Q: The target is an excisionase-family DNA-binding domain from Micrococcaceae.

Target sequence: MRWDGLSVDPKYLEALFAKYPERLTPQDLEEIFGLSRNTVYRWLQTGVIPAYQVEKTWLIARDQVKDWVWENRNTLRKGQTPEVNDEDQP

Starting minibinder sequence: SLRGVIASVEELKRQLAAIRRMITNDPRVRRSPRVQRALYRTNDKILRQVQALEATVDREGRATPEIEEEVLILFAKVMILELMVRMA

Here is the predicted structure of the unmutated complex.
């Protein structure tokens, strides 16, 4: 399936992300990406999602995450993209 | 517009069905049943949201600004779901 028409219009991402505050929580990432908590934290720890860690707290800038989604909307790099991981379920 | 919203709902349904087929058939996704189940759950959740929007449109008989905004949000969620399937 091809998504060329939808993937080139940033207004969809702007509408989604406008619902969230400028600082996201890991729970916000669970909702946005449909990922488990464990997968979100793995993505944060491995640097997949742009974020900063100060002590044990994650500082997640909404607009940086939005830009990251936009830049990766067509997952074109072979073998370079982090995996989706929902390891806590049987 | 109402006509545009109705067309968007049908397009969202078409795209979600196609993504569901990708989740079923992609060899990388198939190798991880846990990932596959998570992607199905997300696909199904978005489909339910599209169906709820459709019910709202049918009841209201018009495309309110709130309905049109929800269409945009749902397209974003579908875009993100496809990204997740490709990243698997």
């Amino acid at each position: 399936m091809r998504w060329d028409g939808l993937s080139v219009d940033p207004k969809y991402l702007e509408a989604l992300f406008a619902k969230y505050p400028e600082r996201l929580t890991p729970q916000d990432l669970e909702e946005i990406f449909g990922l488990s908590r464990n997968t979100v934290y793995r993505w944060l720890q491995t640097g997949v999602i742009p974020a900063y860690q100060v002590e044990k707290t994650w500082l997640i800038a909404r607009d940086q995450v939005k830009d990251w989604v936009w830049e990766n909307r067509n997952t074109l790099r072979k073998g370079q993209t982090p995996e989706v991981n929902d390891e806590d379920q049987p | 517009s109402l006509r545009g919203v109705i067309a968007s709902v049908e397009e969202l349904k078409r795209q979600l069905a196609a993504i569901r087929r990708m989740i079923t058939n992609d060899p990388r996704v198939r190798r991880s049943p846990r990932v596959q189940r998570a992607l199905y759950r997300t696909n199904d959740k978005i489909l339910r949201q599209v169906q709820a929007l459709e019910a709202t449109v049918d009841r209201e008989g018009r495309a309110t600004p709130e309905i049109e905004e929800e269409v945009l949000i749902l397209f974003a969620k579908v875009m993100i779901l496809e990204l997740m399937v490709r990243m698997a």

A: All structures and binding effects here are model predictions, so experiments might show something different.

Q: How does the binder fare with p.Leu72Asp, in helix 4?

A: It ranks higher and becomes the incumbent, the design to beat. Leu72 lies against target Lys11, Tyr12 and Ala15, while aspartate keeps only Lys11 and Tyr12. A carboxylate could suit the nearby lysine, but no salt bridge appears, so the contacts leave the gain unexplained.

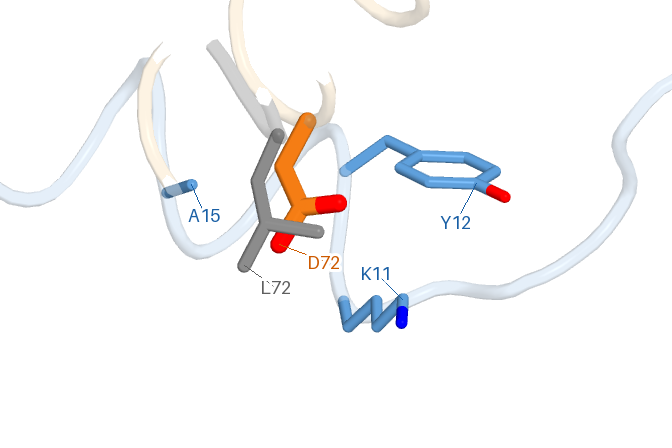
The p.Leu72Asp replacement, with the old side chain in gray, the new one in orange, and target Lys11, Tyr12 and Ala15 in blue. Each close-up shows one of several predicted models, with close polar atoms joined by dashes; the discussion ignores those that don't recur across predictions.

Q: What about p.Glu82Asp, further along that helix?

A: This mutant ranks higher, and Asp82 is kept. Glu82 forms a salt bridge with target Arg77, whereas the shorter aspartate only grazes target Trp3 and Arg73. Binder Thr42 also loses its hydrogen bond to the backbone of target Gly34. Those losses do not account for an improvement, though the shorter acid may let the binder settle differently.

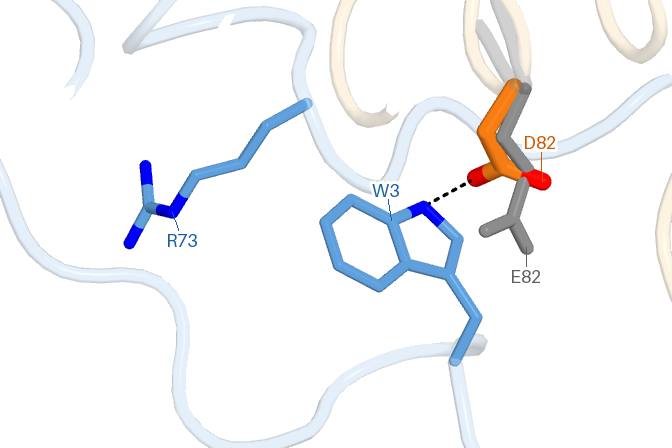
The p.Glu82Asp replacement near target Trp3 and Arg73, with the old binder laid onto the new pose.

Q: And p.Ile80Val, also in helix 4?

A: It ranks lower, so Ile80 stays. Isoleucine touches target Ile32 and Phe33, but valine, a carbon smaller, retains only Phe33 and probably fills this hydrophobic patch less well. Binder Arg86 also ends up near target Arg77, where like charges may repel.

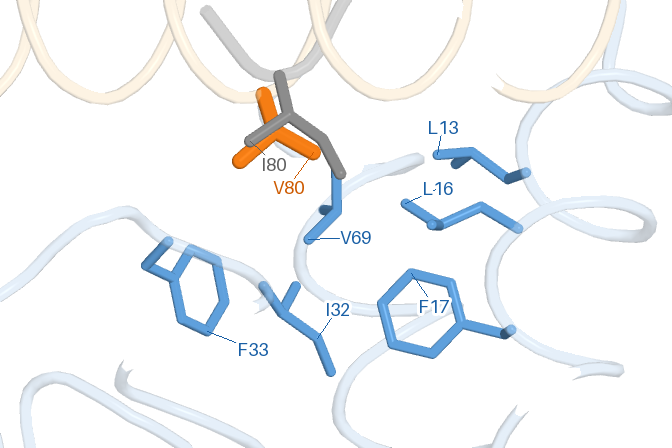
The p.Ile80Val replacement among target Leu13, Leu16, Phe17, Ile32 and Phe33.

Q: What does p.Val35Leu do in helix 3?

A: The mutant ranks lower and is dropped. Val35 has no consistent contact with the target, and leucine merely brushes target Asp86. Extra hydrophobic bulk offers little to an acidic residue, but so faint a contact is a weak explanation.

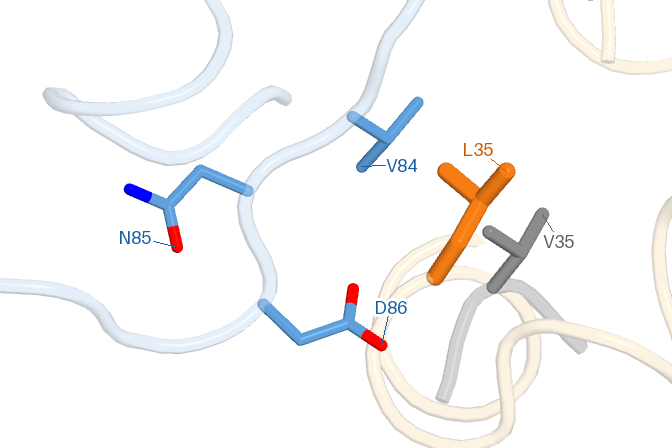
The p.Val35Leu replacement with target Val84, Asn85 and Asp86.

Q: And p.Val35Ala at the same position?

A: That ranks higher, making it the new incumbent. Neither valine nor alanine holds a lasting contact with the target. Smaller seems preferable here in this background, perhaps through the binder's own structure, since alanine favors a helix more than branched valine does.

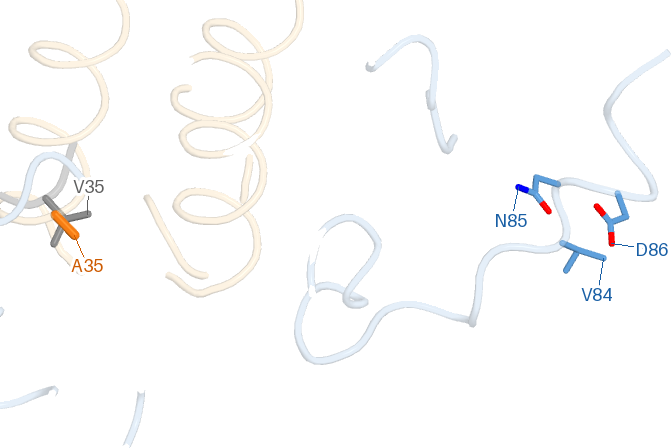
The p.Val35Ala replacement with target Val84, Asn85 and Asp86.

Q: What happens when p.Ile19Thr in helix 1 joins p.Ile73Arg, p.Ala76Glu and p.Met87Phe in helix 4?

A: The combination ranks far lower, and none of it is kept. In the incumbent, Ile19 meets target Trp3, and Ile73 meets target Ala15, Leu16 and Lys19. Binder Ala76 nestles against target Tyr12, Leu13 and Leu16, and Met87 against target Trp43 and Trp68. The mutant cannot be placed reliably, so its contacts are unknown. Putting charges against a largely hydrophobic surface is a plausible cause, but no single replacement can be blamed.

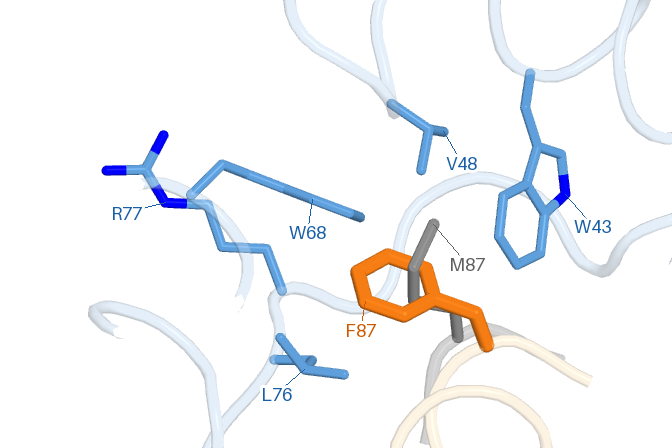
The p.Met87Phe replacement with target Trp43, Val48 and Trp68.

Q: How does p.Met87Gln do alone?

A: It ranks lower, leaving Met87 in place. Methionine rests against target Trp43 and Trp68, while glutamine only skims target Asn72. The side chains are similar in length, so the polar amide is probably a poorer partner for aromatic rings. A new contact between binder Val78 and target Trp3 does not make up the difference.

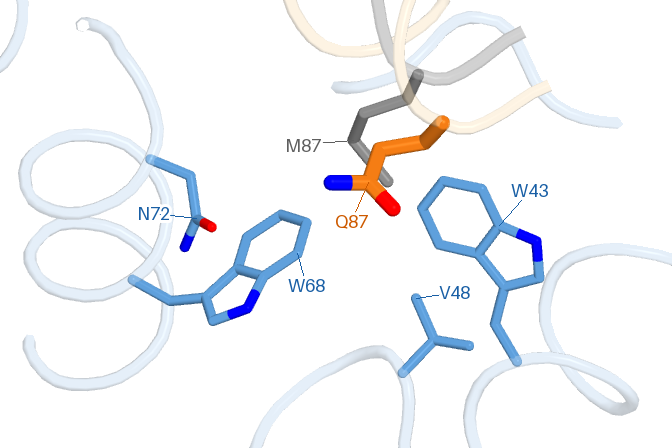
The p.Met87Gln replacement with target Trp43, Trp68 and Asn72.

Q: What about p.Met79Phe, in the middle of helix 4?

A: This one ranks lower and is set aside. Met79 touches target Leu13 and Arg73. Phenylalanine keeps both and adds target Val69, but binder Leu83 loses its own contact with that valine. The rigid ring may be displacing a neighbor that flexible methionine accommodates.

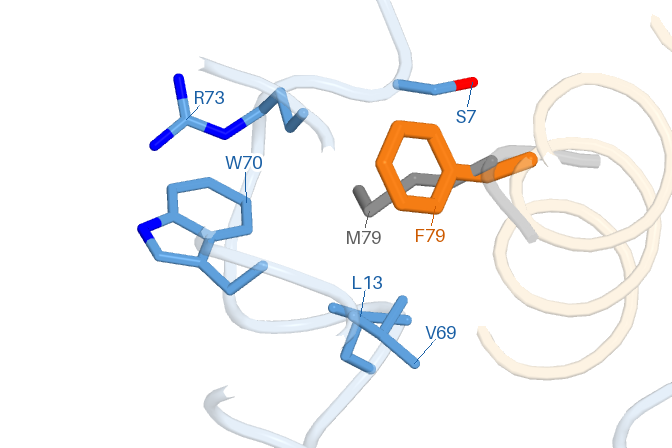
The p.Met79Phe replacement among target Leu13, Val69, Trp70 and Arg73.

Q: And p.Met79Lys?

A: Lysine ranks far lower, so Met79 remains. No dependable binding arrangement emerges to compare with methionine's contacts to target Leu13 and Arg73. Lysine is also long and flexible, but burying its positive charge beside a leucine and an arginine is likely to be costly.

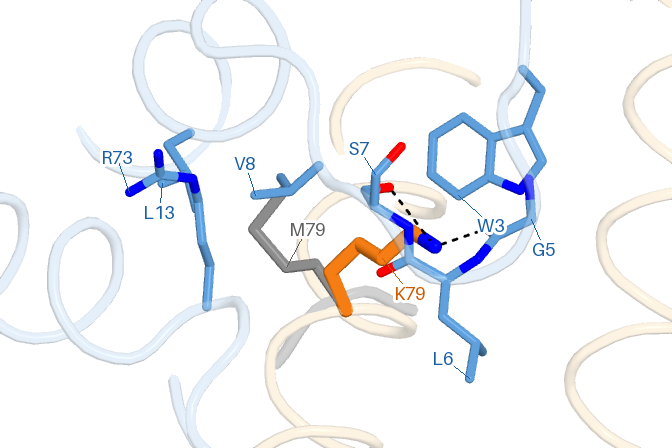
The p.Met79Lys replacement with target Leu6, Val8, Leu13 and Arg73.

Q: Back at position 72, what does p.Asp72Met do?

A: It ranks about level with the incumbent, which keeps Asp72. Methionine preserves the contacts with target Lys11 and Tyr12 and reaches Ala15, as leucine does. Neither negative charge nor losing the Ala15 contact therefore seems sufficient to explain aspartate's advantage over leucine.

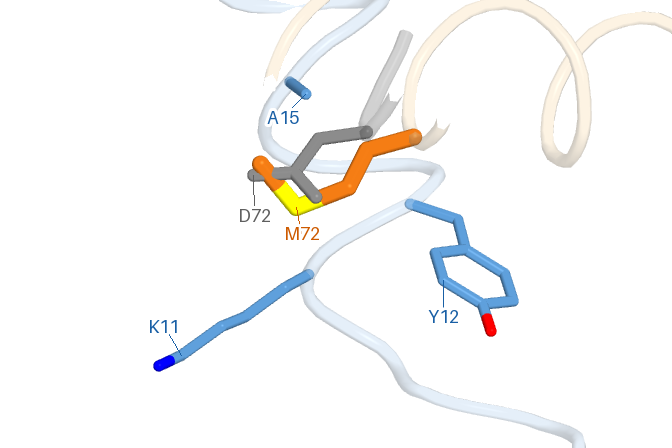
The p.Asp72Met replacement beside target Lys11, Tyr12 and Ala15.

Q: How about p.Ile19Val, in helix 1?

A: The ranking hardly moves, and Ile19 stays. Isoleucine reaches target Trp3, while the shorter valine has no regular partner. Elsewhere, binder Arg86 gains a backbone hydrogen bond to target Arg77. The changes may offset each other, or this tryptophan contact may matter little.

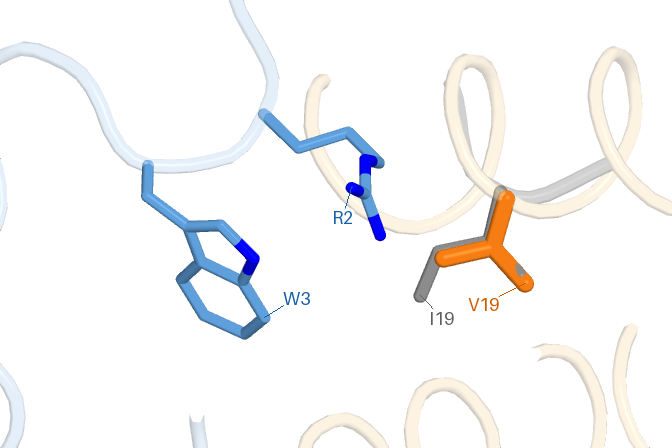
The p.Ile19Val replacement with target Arg2 and Trp3.

Q: What comes of p.Met22Trp, a turn further along?

A: It ranks about the same and is not adopted. Met22 makes only glancing contact with target Trp3. The new tryptophan leans on target Arg2, but binder Gln15 loses touch with target Trp3, so the added bulk appears to trade one contact for another.

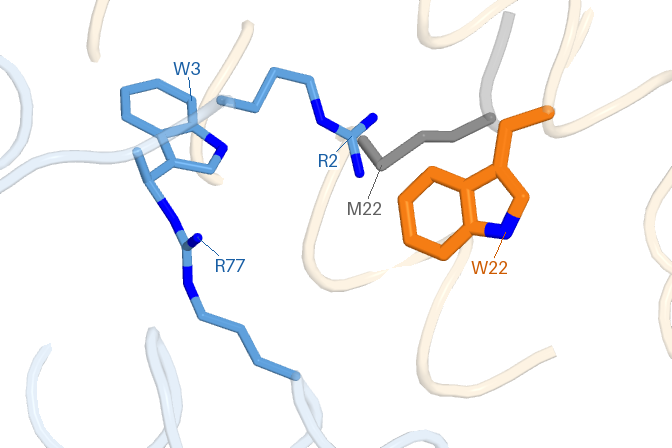
The p.Met22Trp replacement with target Arg2, Trp3 and Arg77.

Q: And p.Met22Gln?

A: The rank is essentially unchanged, so Met22 is retained. Glutamine lies against target Arg77 in place of methionine's light touch on target Trp3. With aromatic and polar side chains both tolerated, this position seems peripheral.

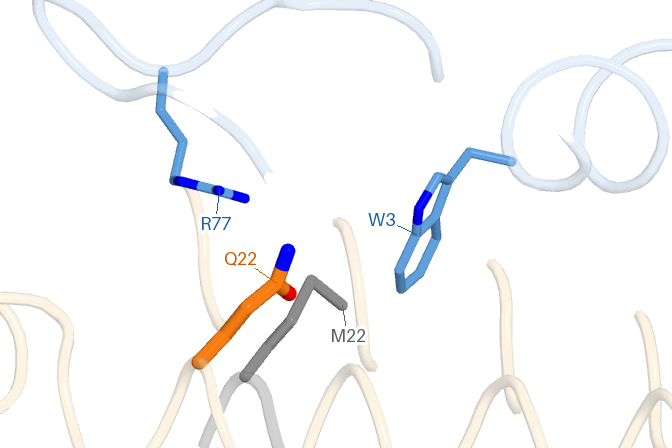
The p.Met22Gln replacement with target Trp3 and Arg77.

Q: What about p.Ala35Val and p.Ala38Arg in helix 3, together with p.Ala76Gly and p.Val85Ile in helix 4?

A: This mutant ranks higher, and all four replacements carry forward. Binder Arg38 reaches target Leu35 and Ser36, where alanine has no stable contact. Binder Ala76 sits against target Tyr12, Leu13 and Leu16, which glycine only grazes. Binder position 35 still has no steady partner, and Ile85 gives up valine's faint contact with target Arg77.

Elsewhere, binder Gln15 now meets target Ser7 and hydrogen-bonds to its backbone and side chain, while binder Ile80 loses target Leu13. Arginine's reach may extend the interface, and removing the methyl at position 76 may let the helices shift. The credit cannot be divided, however, and the return to Val35 need not be helpful in itself.

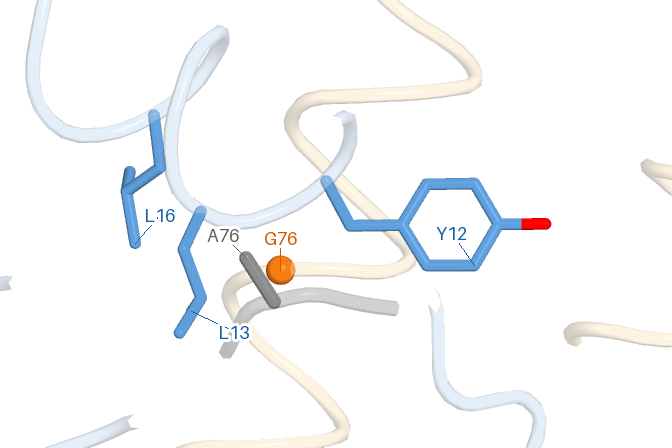
The p.Ala76Gly replacement facing target Tyr12, Leu13 and Leu16.

Q: How does p.Arg86Leu fare, near the end of helix 4?

A: It ranks on a par with the incumbent, so Arg86 stays. Arginine touches target Asn74 and hydrogen-bonds to its backbone. Leucine's side chain cannot make that bond, but it contacts target Asn74 and Arg2, and binder Asp82 gains a salt bridge to that arginine. These effects may roughly cancel.

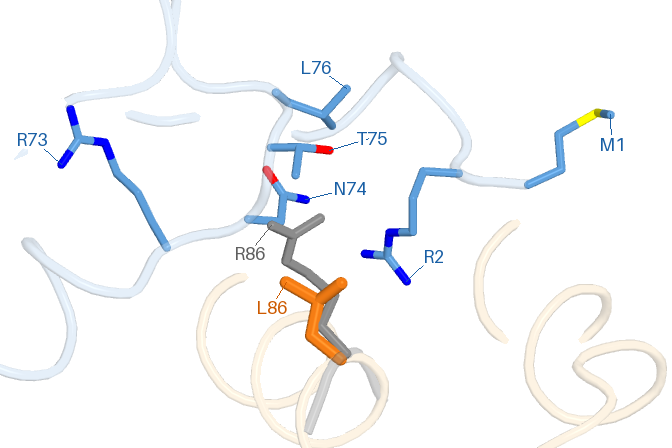
The p.Arg86Leu replacement with target Arg2, Arg73, Asn74 and Thr75.

Q: And p.Ile19Val on this incumbent?

A: It makes no appreciable difference to the rank, and Ile19 is kept. Here both isoleucine and valine touch target Trp3. The extra carbon appears dispensable in either background.

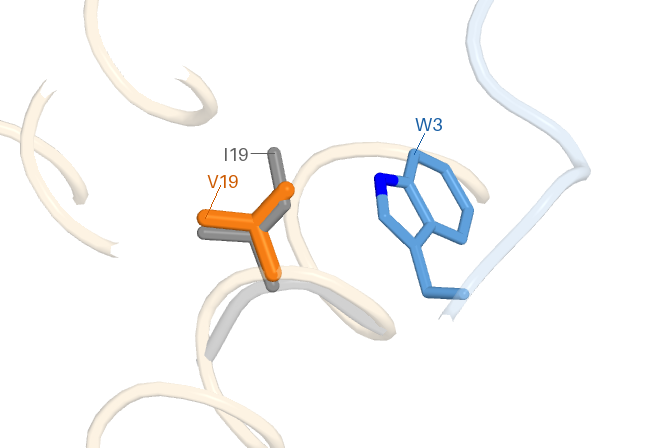
The p.Ile19Val replacement beside target Trp3.

Q: Which design ranks highest overall?

A: It is the one carrying p.Ala38Arg, p.Leu72Asp, p.Ala76Gly, p.Glu82Asp and p.Val85Ile, with position 35 back at its starting valine. It ranks far higher than the start, and its interface is predicted with confidence.

Its sequence is: SLRGVIASVEELKRQLAAIRRMITNDPRVRRSPRVQRRLYRTNDKILRQVQALEATVDREGRATPEIEEEVDILFGKVMILDLMIRMA

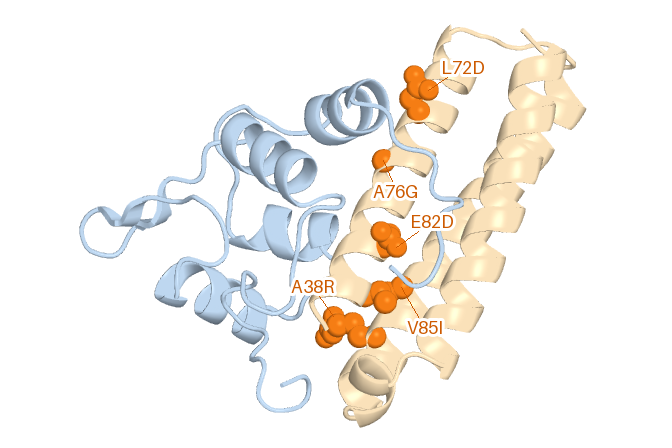
The whole final complex, with the target in pale blue, the binder in pale orange, and side chains that differ from the start as orange spheres.

Q: So what does this target want from a binder?

A: The predictions favor a hydrophobic face on helix 4. In the final model, binder Met79 fits against target Val8, Tyr12, Leu13 and Trp70, Ile80 against target Leu16, Phe17, Ile32 and Phe33, and Met87 against target Trp43 and Trp68. Flexible, nonpolar methionine is preferred at 79 and 87, and the full bulk of isoleucine at 80. Binder Ile73, Leu83 and Met84 extend that face, though none is varied alone.

Around this core, the predictions favor aspartate over glutamate at binder position 82, where it ends up hydrogen-bonded to target Trp3, and aspartate or methionine at 72. Binder Gln15 hydrogen-bonds to the target loop at Gly5 and Ser7. A tiny residue at binder position 76 and arginine at 38 are supported only as part of a group, while positions 19, 22 and 86 tolerate the single replacements tried.

The predictions disfavor lysine or a rigid phenyl ring at 79, shortening Ile80, a polar amide at 87 and leucine at 35. Charges at 73 and 76 also look risky, although that evidence comes only from a combined mutant.